# Interface mutations in a nanobody designed against a bacterial CoA-binding domain-containing protein

Target, the CoA-binding domain-containing protein: MRVTKTEKEILSKYKTVAVVGASPDPERHSNAVMAYLIASGYKVIPINPTVESVLGRKTYPDLPSVPEKIEVVDVFRASDKVMPTVDEAIGIGAKVVWFQEGVINEEAAEKARQAGLIVIMDKCIAKAHAAFTGATH

Starting nanobody (VHH): QVQLVESGGGLVQAGGSLRLSCAASGSTSNIISTGWYRQAPGKQRELVAAIKMFGGDEYADSVKGRFTLSRDNAKNTVYLQMNSLKPEDTAVYYCNVRKIKEYWGQGTQVTVSS

Co-folded model of the target and the binder:
Amino acid sequence: MRVTKTEKEILSKYKTVAVVGASPDPERHSNAVMAYLIASGYKVIPINPTVESVLGRKTYPDLPSVPEKIEVVDVFRASDKVMPTVDEAIGIGAKVVWFQEGVINEEAAEKARQAGLIVIMDKCIAKAHAAFTGATH
Amino acid sequence: QVQLVESGGGLVQAGGSLRLSCAASGSTSNIISTGWYRQAPGKQRELVAAIKMFGGDEYADSVKGRFTLSRDNAKNTVYLQMNSLKPEDTAVYYCNVRKIKEYWGQGTQVTVSS
Repeated sequence: MRVTKTEKEILSKYKTVAVVGASPDPERHSNAVMAYLIASGYKVIPINPTVESVLGRKTYPDLPSVPEKIEVVDVFRASDKVMPTVDEAIGIGAKVVWFQEGVINEEAAEKARQAGLIVIMDKCIAKAHAAFTGATH
Repeated sequence: QVQLVESGGGLVQAGGSLRLSCAASGSTSNIISTGWYRQAPGKQRELVAAIKMFGGDEYADSVKGRFTLSRDNAKNTVYLQMNSLKPEDTAVYYCNVRKIKEYWGQGTQVTVSS
């Protein structure tokens, strides 16, 4: 997998990541990605309205309820359900919306870009980070 | 909360083979990587081989083609098959598991005589 210059800049510049669709189930991809990001030194905030914690981190039901600044919004939601997440990301002043593998919504991406956010789509943030750190010799 | 039990070290002639085992127990979910490091006298600890959750398997250049990682998920055990051993492979070999925290085994000595 190739890591773009933009992705490298995001991963080195921003340190606070909200994981939308976080799951306490260790077999879910969102759980594995969250564990990876924590181990890599990111501050990770799970967003899930149905559970109280994920990987020892307090969970919040939505982005506006988080009492701290979120820089990157990492999205594990069905492609047809991401627009409310994008609206929230814009409203809280996030810098990046990162749609995970299989999450593709051009309308939502365009809305985020027009609001000034950087959009990454259909790509795993953990795979990008692993490729970035492995390539930095 | 992860316990690592290493085995398989010993003395072997150059050109011979050894198989190291690392059995993990305890809280074994969310493992980011599992693998082997080694430290020879007077040298820094170095990565030998690792199975990574993201980014695939990694081997040190000095062991590629000679050493092979494998695993038995039912036993939570990772193996290092070491073939065509050389005197420069002589070291203490350490099992390593990385989750949010990092865990190490006690080390097992591998000595390769000429």

The site is a largely nonpolar helical surface formed by target Ala32, Val33, Ala35, Tyr36 and Ile38, together with target Ala126 and Lys127. Initially, nanobody CDR1 meets target Pro26, Asn31, Ala35 and Tyr36, Phe54 of CDR2 spans both helical segments, and Ile100 of CDR3 rests on target Ile38.

Nothing here is measured experimentally: structures and effects on binding are all model predictions. Each variant is made from, and compared with, the best design so far, called the incumbent. Numbering is sequential along each chain, and residues belong to the nanobody unless marked as the target's.

## Phenylalanine in place of Ile32, valine in place of Phe54

This variant is strongly disfavored by the calculation. Ile32 lies against target Ala35 and Tyr36, while Phe54 reaches from target Ala32, Val33 and Tyr36 to Ala126 and Lys127. No reliable binding geometry emerges, possibly because valine cannot span that surface or the new ring crowds the helix.

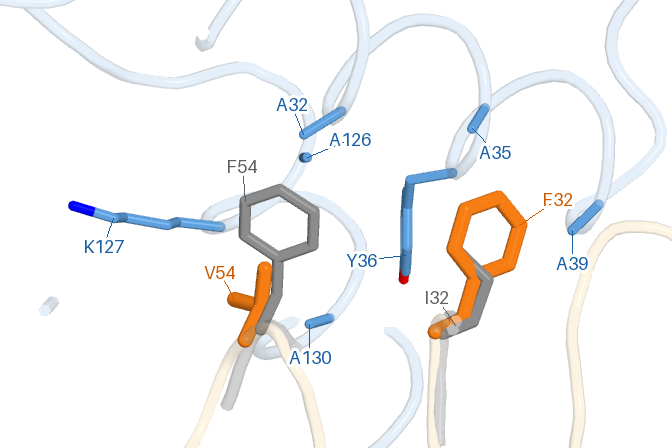
Valine at 54 and phenylalanine at 32, overlaid on the earlier pose near target Tyr36 and Ala126, with old side chains gray, new ones orange and target residues blue. Each close-up shows one of several predicted models, with close polar atoms joined by dashes; the description keeps to bonds found in a majority of the models.

## Histidine in place of Arg98, valine in place of Ile100

These mutations are predicted to weaken binding greatly. Arg98 only grazes target Ala39, whereas Ile100 sits on target Ile38. Shortening isoleucine may loosen that contact, but the new complex is too uncertain to tell.

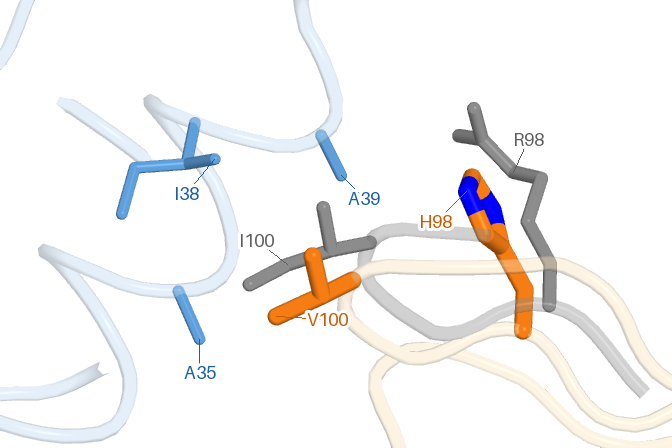
Valine at 100 and histidine at 98, with target Ala35, Ile38 and Ala39.

## Tyrosine in place of Ser29, proline in place of Asn30, leucine in place of Ile32

The calculation favors this variant, which becomes the incumbent. Position 29 moves from target Pro26 to target Leu55. Pro30 gives up asparagine's hydrogen bond to target Asn31 but covers target Ala32 as well as Ala35, and Leu32 retains isoleucine's partners. Proline's compact ring plausibly suits the flat alanine surface and stiffens CDR1, although no single mutation can be credited.

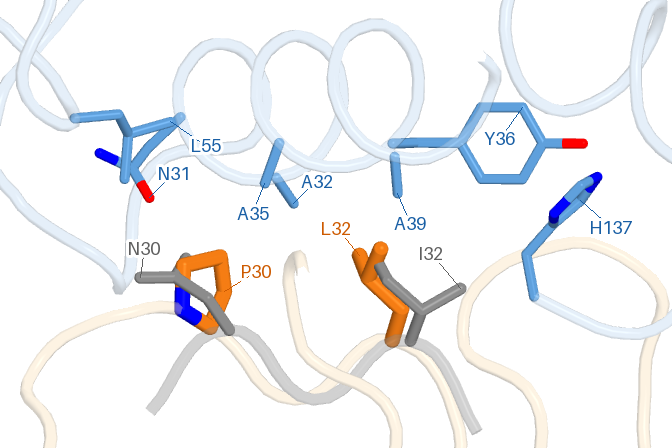
Proline at 30 and leucine at 32, with target Asn31, Ala32, Ala35 and Tyr36.

## Tryptophan in place of Phe54, tyrosine in place of Arg98

This pair is predicted to be severely damaging. In the incumbent, Phe54 fits among target Val33, Tyr36, Cys124 and their neighbors, and Arg98 lies against target His137. The variant cannot be placed confidently; tryptophan may be too large for phenylalanine's space.

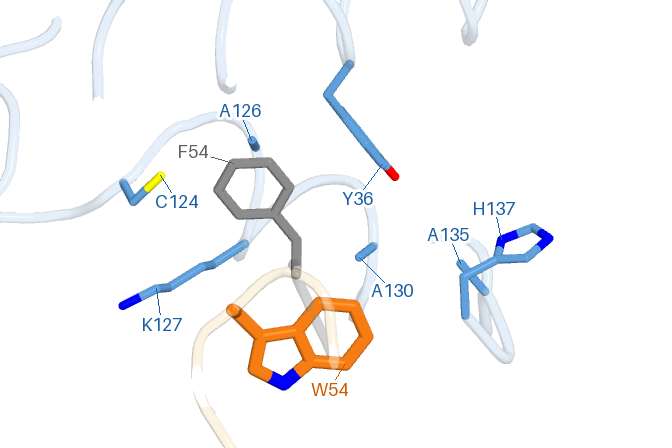
Tryptophan at 54, with target Tyr36, Cys124, Ala126 and Lys127.

## Leucine in place of Tyr29, glycine in place of Ser33, valine in place of Ile100

Much weaker binding is predicted. Beforehand, Tyr29 meets target Leu55, Ser33 brushes target Thr136 and His137, and Ile100 covers target Ala35 and Ile38. Every replacement is smaller, suggesting lost packing, though there is no dependable model of the new contacts.

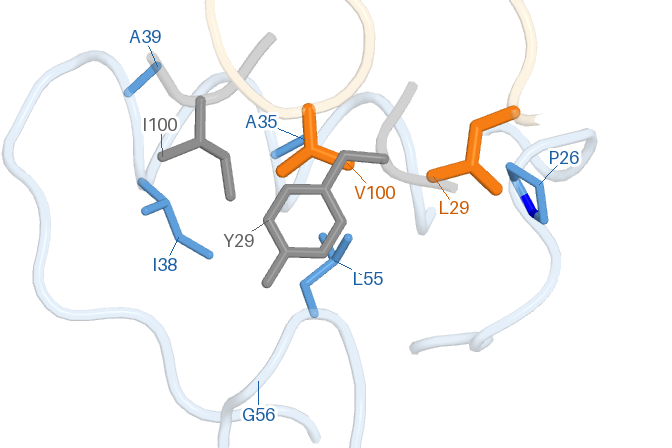
Valine at 100 and leucine at 29, superimposed on the earlier pose beside target Ile38 and Leu55.

## Leucine in place of Met53, valine in place of Arg98

These mutations are predicted to be advantageous, and both are carried forward. Leu53 touches target Ala32 more lightly than methionine does, and Val98 preserves the contact with target His137. The contacts do not explain the gain; replacing long, flexible side chains might lower the cost of ordering them.

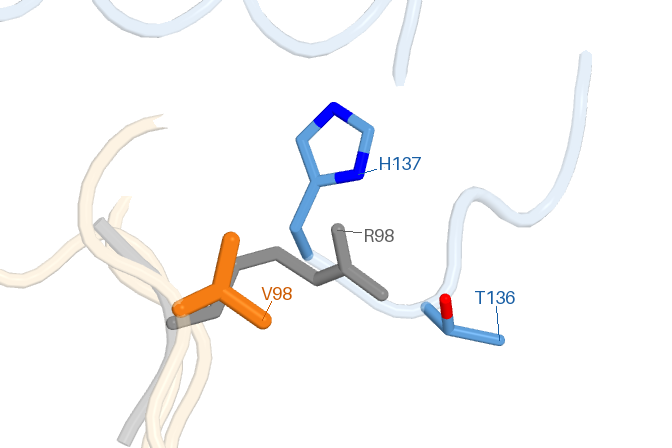
Valine at 98, with target Thr136 and His137.

## Tyrosine in place of Leu32, methionine in place of Ile100

The calculation heavily disfavors this combination. Leu32 nestles against target Ala35, Tyr36 and His137, and Ile100 against target Ala35 and Ile38. The variant's placement is uncertain, but a bulky phenol or a flexible methionine could fit this helix less well than branched aliphatic side chains.

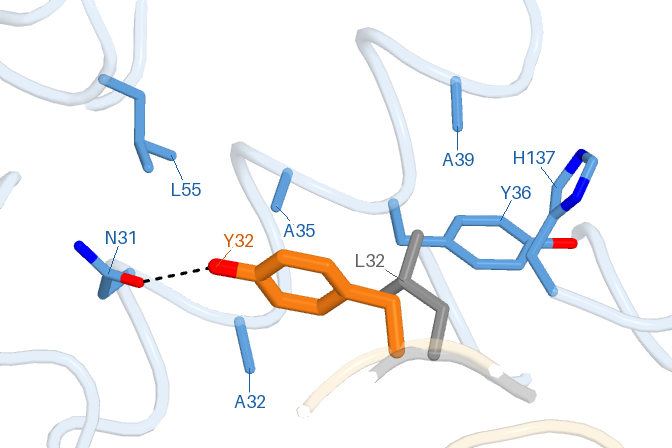
Tyrosine at 32, with target Ala35, Tyr36 and His137.

## Arginine in place of Lys52, alanine in place of Gly55

This pair is predicted to strengthen binding and joins the incumbent. Arg52 keeps lysine's packing against target Thr136 and adds a hydrogen bond to its backbone, a task suited to the guanidinium group's reach and multiple donors. Ala55 skims target Ala135 as well as glycine's partner, target Ala130. Either mutation may contribute.

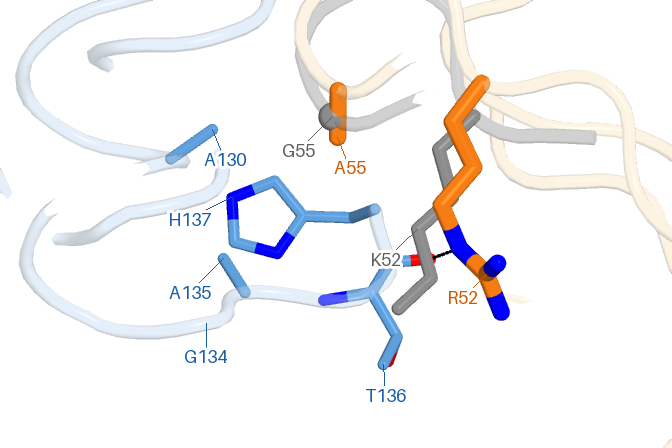
Arginine at 52 and alanine at 55, with target Ala130, Ala135 and Thr136.

## Phenylalanine in place of Tyr29, valine in place of Pro30

The variant is disfavored by the calculation. The incumbent's Tyr29 hydrogen-bonds to the backbone of target Leu55; phenylalanine, lacking the hydroxyl, retains only the packing. Val30 keeps target Ala32 but loses target Ala35. A new contact between Ile100 and target Leu55 apparently fails to compensate.

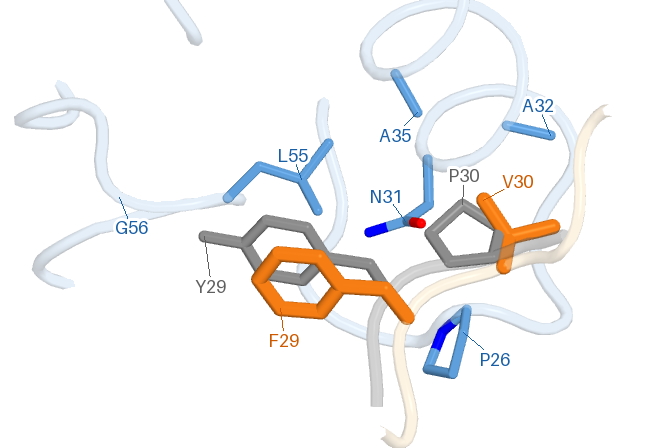
Valine at 30 and phenylalanine at 29, with target Ala32, Ala35 and Leu55.

## Threonine in place of Leu32, lysine in place of Arg52, arginine in place of Phe54

These mutations are predicted to weaken binding sharply. No trustworthy complex results. Threonine brings polarity to leucine's site beside target Tyr36, lysine may forfeit the bond to target Thr136, and arginine at 54 would put a charge on a mostly nonpolar surface.

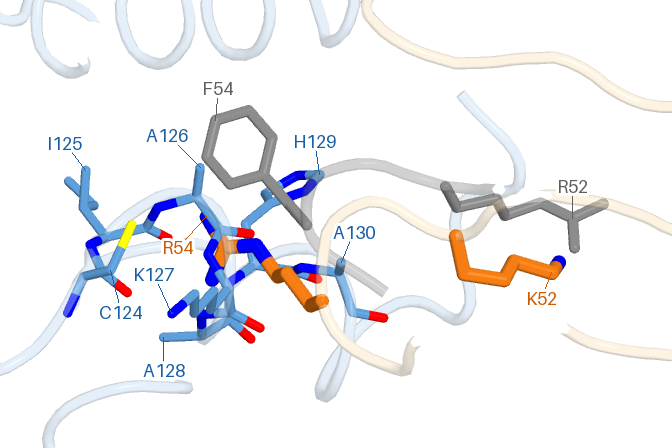
Arginine at 54 and lysine at 52, laid onto the earlier pose near target Cys124, Ala126 and Lys127.

## Glutamate in place of Ser33, leucine in place of Phe54, valine in place of Ile100

The combination is predicted to be highly damaging. Ser33 now hydrogen-bonds to the backbone of target Thr136 and lies against target His137, where glutamate may not fit. The other mutations shrink hydrophobic side chains facing the helices. Without a reliable structure, the cause remains open.

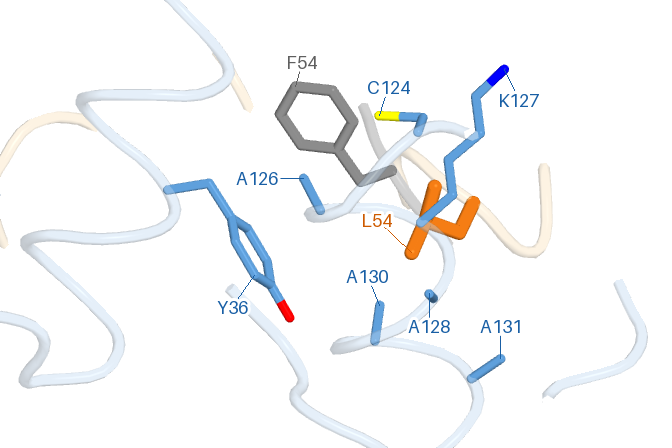
Leucine at 54, overlaid on the earlier pose with target Tyr36, Cys124 and Ala126.

## Phenylalanine in place of Tyr29, isoleucine in place of Leu53, valine in place of Ile100

This variant is strongly disfavored. Phe29 again loses the hydrogen bond to target Leu55, Ile53 stays marginal at target Ala32, and Val100 no longer reaches target Ala39, although Pro30 gains contact with target Asn31. Even conservative changes thus appear costly in combination.

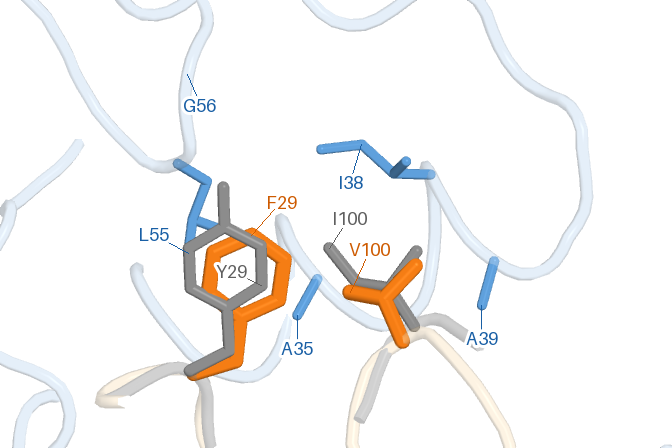
Valine at 100 and phenylalanine at 29, with target Ile38, Ala39 and Leu55.

## Tyrosine in place of Pro30, serine in place of Leu32

Binding is predicted to weaken markedly. Pro30 and Leu32 both lie against target Ala35. Tyrosine may overfill the first position while serine leaves nonpolar surface uncovered at the second, but the model settles on no convincing arrangement.

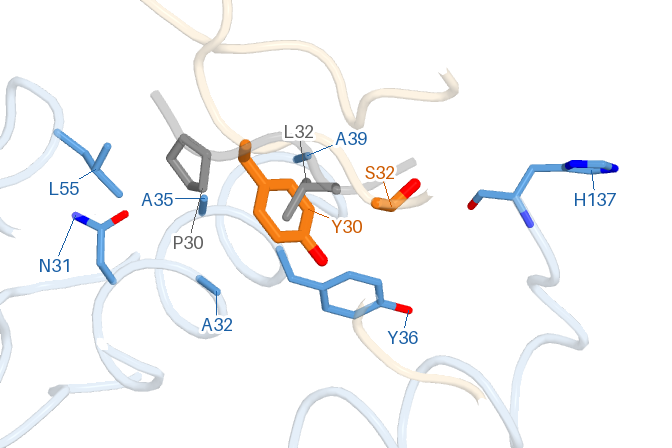
Tyrosine at 30 and serine at 32, with target Ala32, Ala35 and Tyr36.

## Glutamine in place of Thr28, glycine in place of Phe54

The calculation disfavors this pair by a wide margin. Thr28 scarcely reaches target Pro26, whereas Phe54 bridges both helical segments. Removing the ring is therefore the likelier cause, though the variant's own contacts are unresolved.

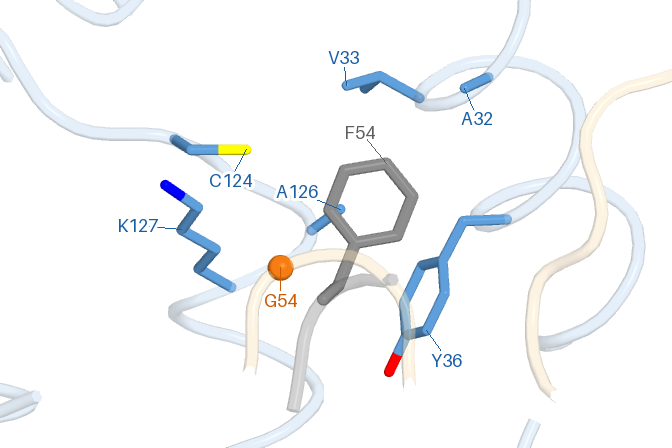
Glycine at 54, superimposed on the earlier pose with target Val33, Tyr36 and Cys124.

## Leucine in place of Pro30, asparagine in place of Arg52

These mutations are predicted to be very damaging. Leucine removes proline's backbone constraint beside target Ala32 and Ala35, and asparagine is probably too short to reach target Thr136. Both readings are tentative, since the variant has no well-defined placement.

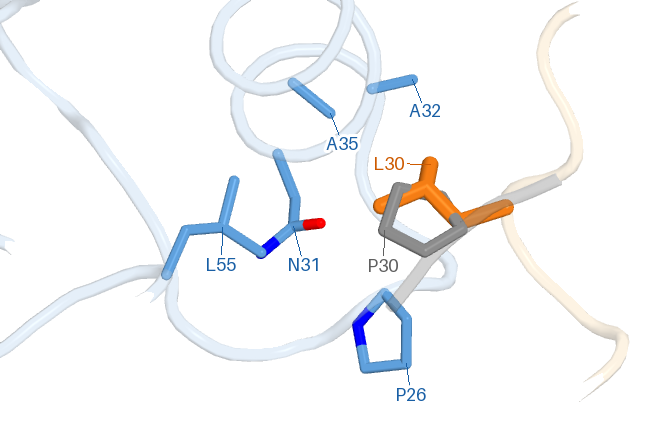
Leucine at 30, with target Asn31, Ala32 and Ala35.

## Leucine in place of both Tyr29 and Arg52

This variant is predicted to bind far more weakly. The original side chains hydrogen-bond to the backbone at target Leu55 and Thr136, which leucine side chains cannot do. The new geometry is uncertain, but hydrophobicity alone seems insufficient at these loops.

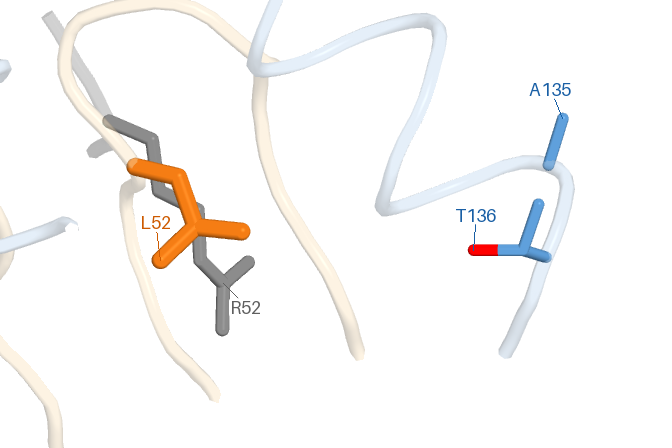
Leucine at 52, with target Ala135 and Thr136.

## Lysine in place of Tyr29, arginine in place of Ile100

The calculation strongly disfavors these mutations. Lys29 leaves target Leu55 for target Pro26 and a salt bridge with target Glu27. Arg100 abandons the helix to meet target Leu55 and hydrogen-bond to its backbone, while Ser33 loses its bond to target Thr136. The new polar interactions seemingly cannot repay the lost contacts.

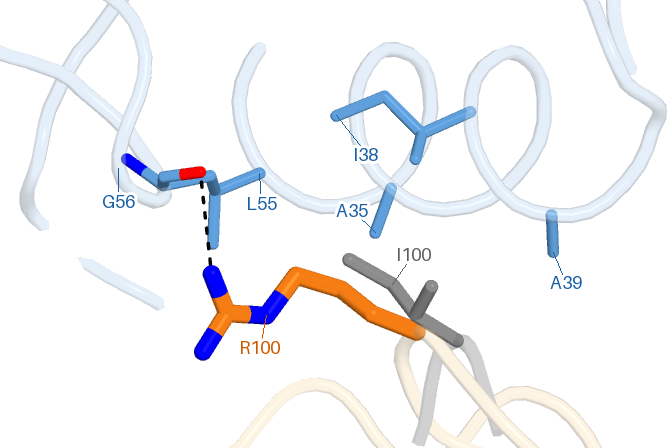
Arginine at 100, with target Ala35, Ile38, Ala39 and Leu55.

## Asparagine in place of Pro30, glycine in place of Ala55

Restoring these starting residues is predicted to weaken binding substantially. Asn30 regains its hydrogen bond to target Asn31 but loses the packing against target Ala32 and Ala35, and Gly55 no longer brushes target Ala135. Elsewhere, Tyr29 shifts its packing from target Leu55 to target Pro26, Ser33 leaves target His137, and Arg52 loses its hydrogen bond. The replaced residues may therefore help position their neighbors.

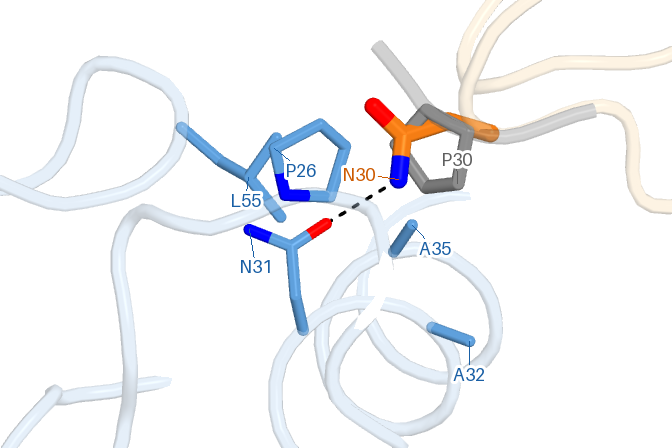
Asparagine at 30, with target Asn31, Ala32 and Ala35.

## The final design and what the predictions favor

Best design overall: QVQLVESGGGLVQAGGSLRLSCAASGSTYPILSTGWYRQAPGKQRELVAAIRLFAGDEYADSVKGRFTLSRDNAKNTVYLQMNSLKPEDTAVYYCNVVKIKEYWGQGTQVTVSS

It carries Tyr29, Pro30, Leu32, Arg52, Leu53, Ala55 and Val98 as its mutations. The calculation greatly favors it over the start and models its interface confidently.

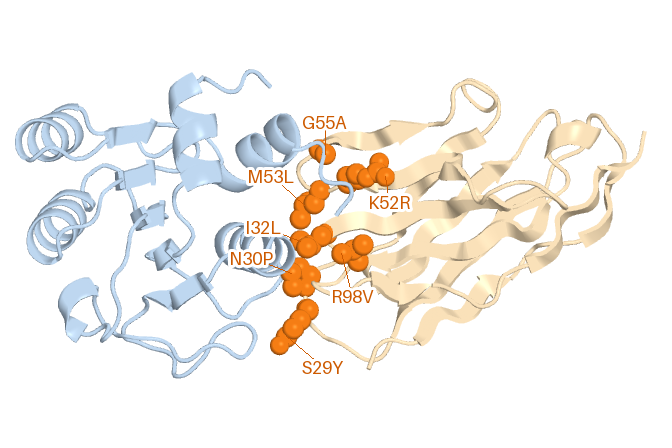
The final complex, with the target pale blue, the nanobody pale orange and side chains differing from the start as orange spheres.

The predictions favor a closely fitted nonpolar center: phenylalanine at 54 between the helical segments, proline at 30 on target Ala32 and Ala35, leucine at 32 beside target Tyr36, and isoleucine at 100 across target Ala35, Ile38 and Ala39. Around it, they favor hydrogen bonds to loop backbone, from Tyr29 to target Leu55 and from Ser33 and Arg52 to target Thr136, with compact Val98 against target His137.

They disfavor variants that substantially resize the central side chains, make them polar or charged, or remove the peripheral hydrogen bonds. Because every variant combines mutations, these preferences for individual positions remain inferences.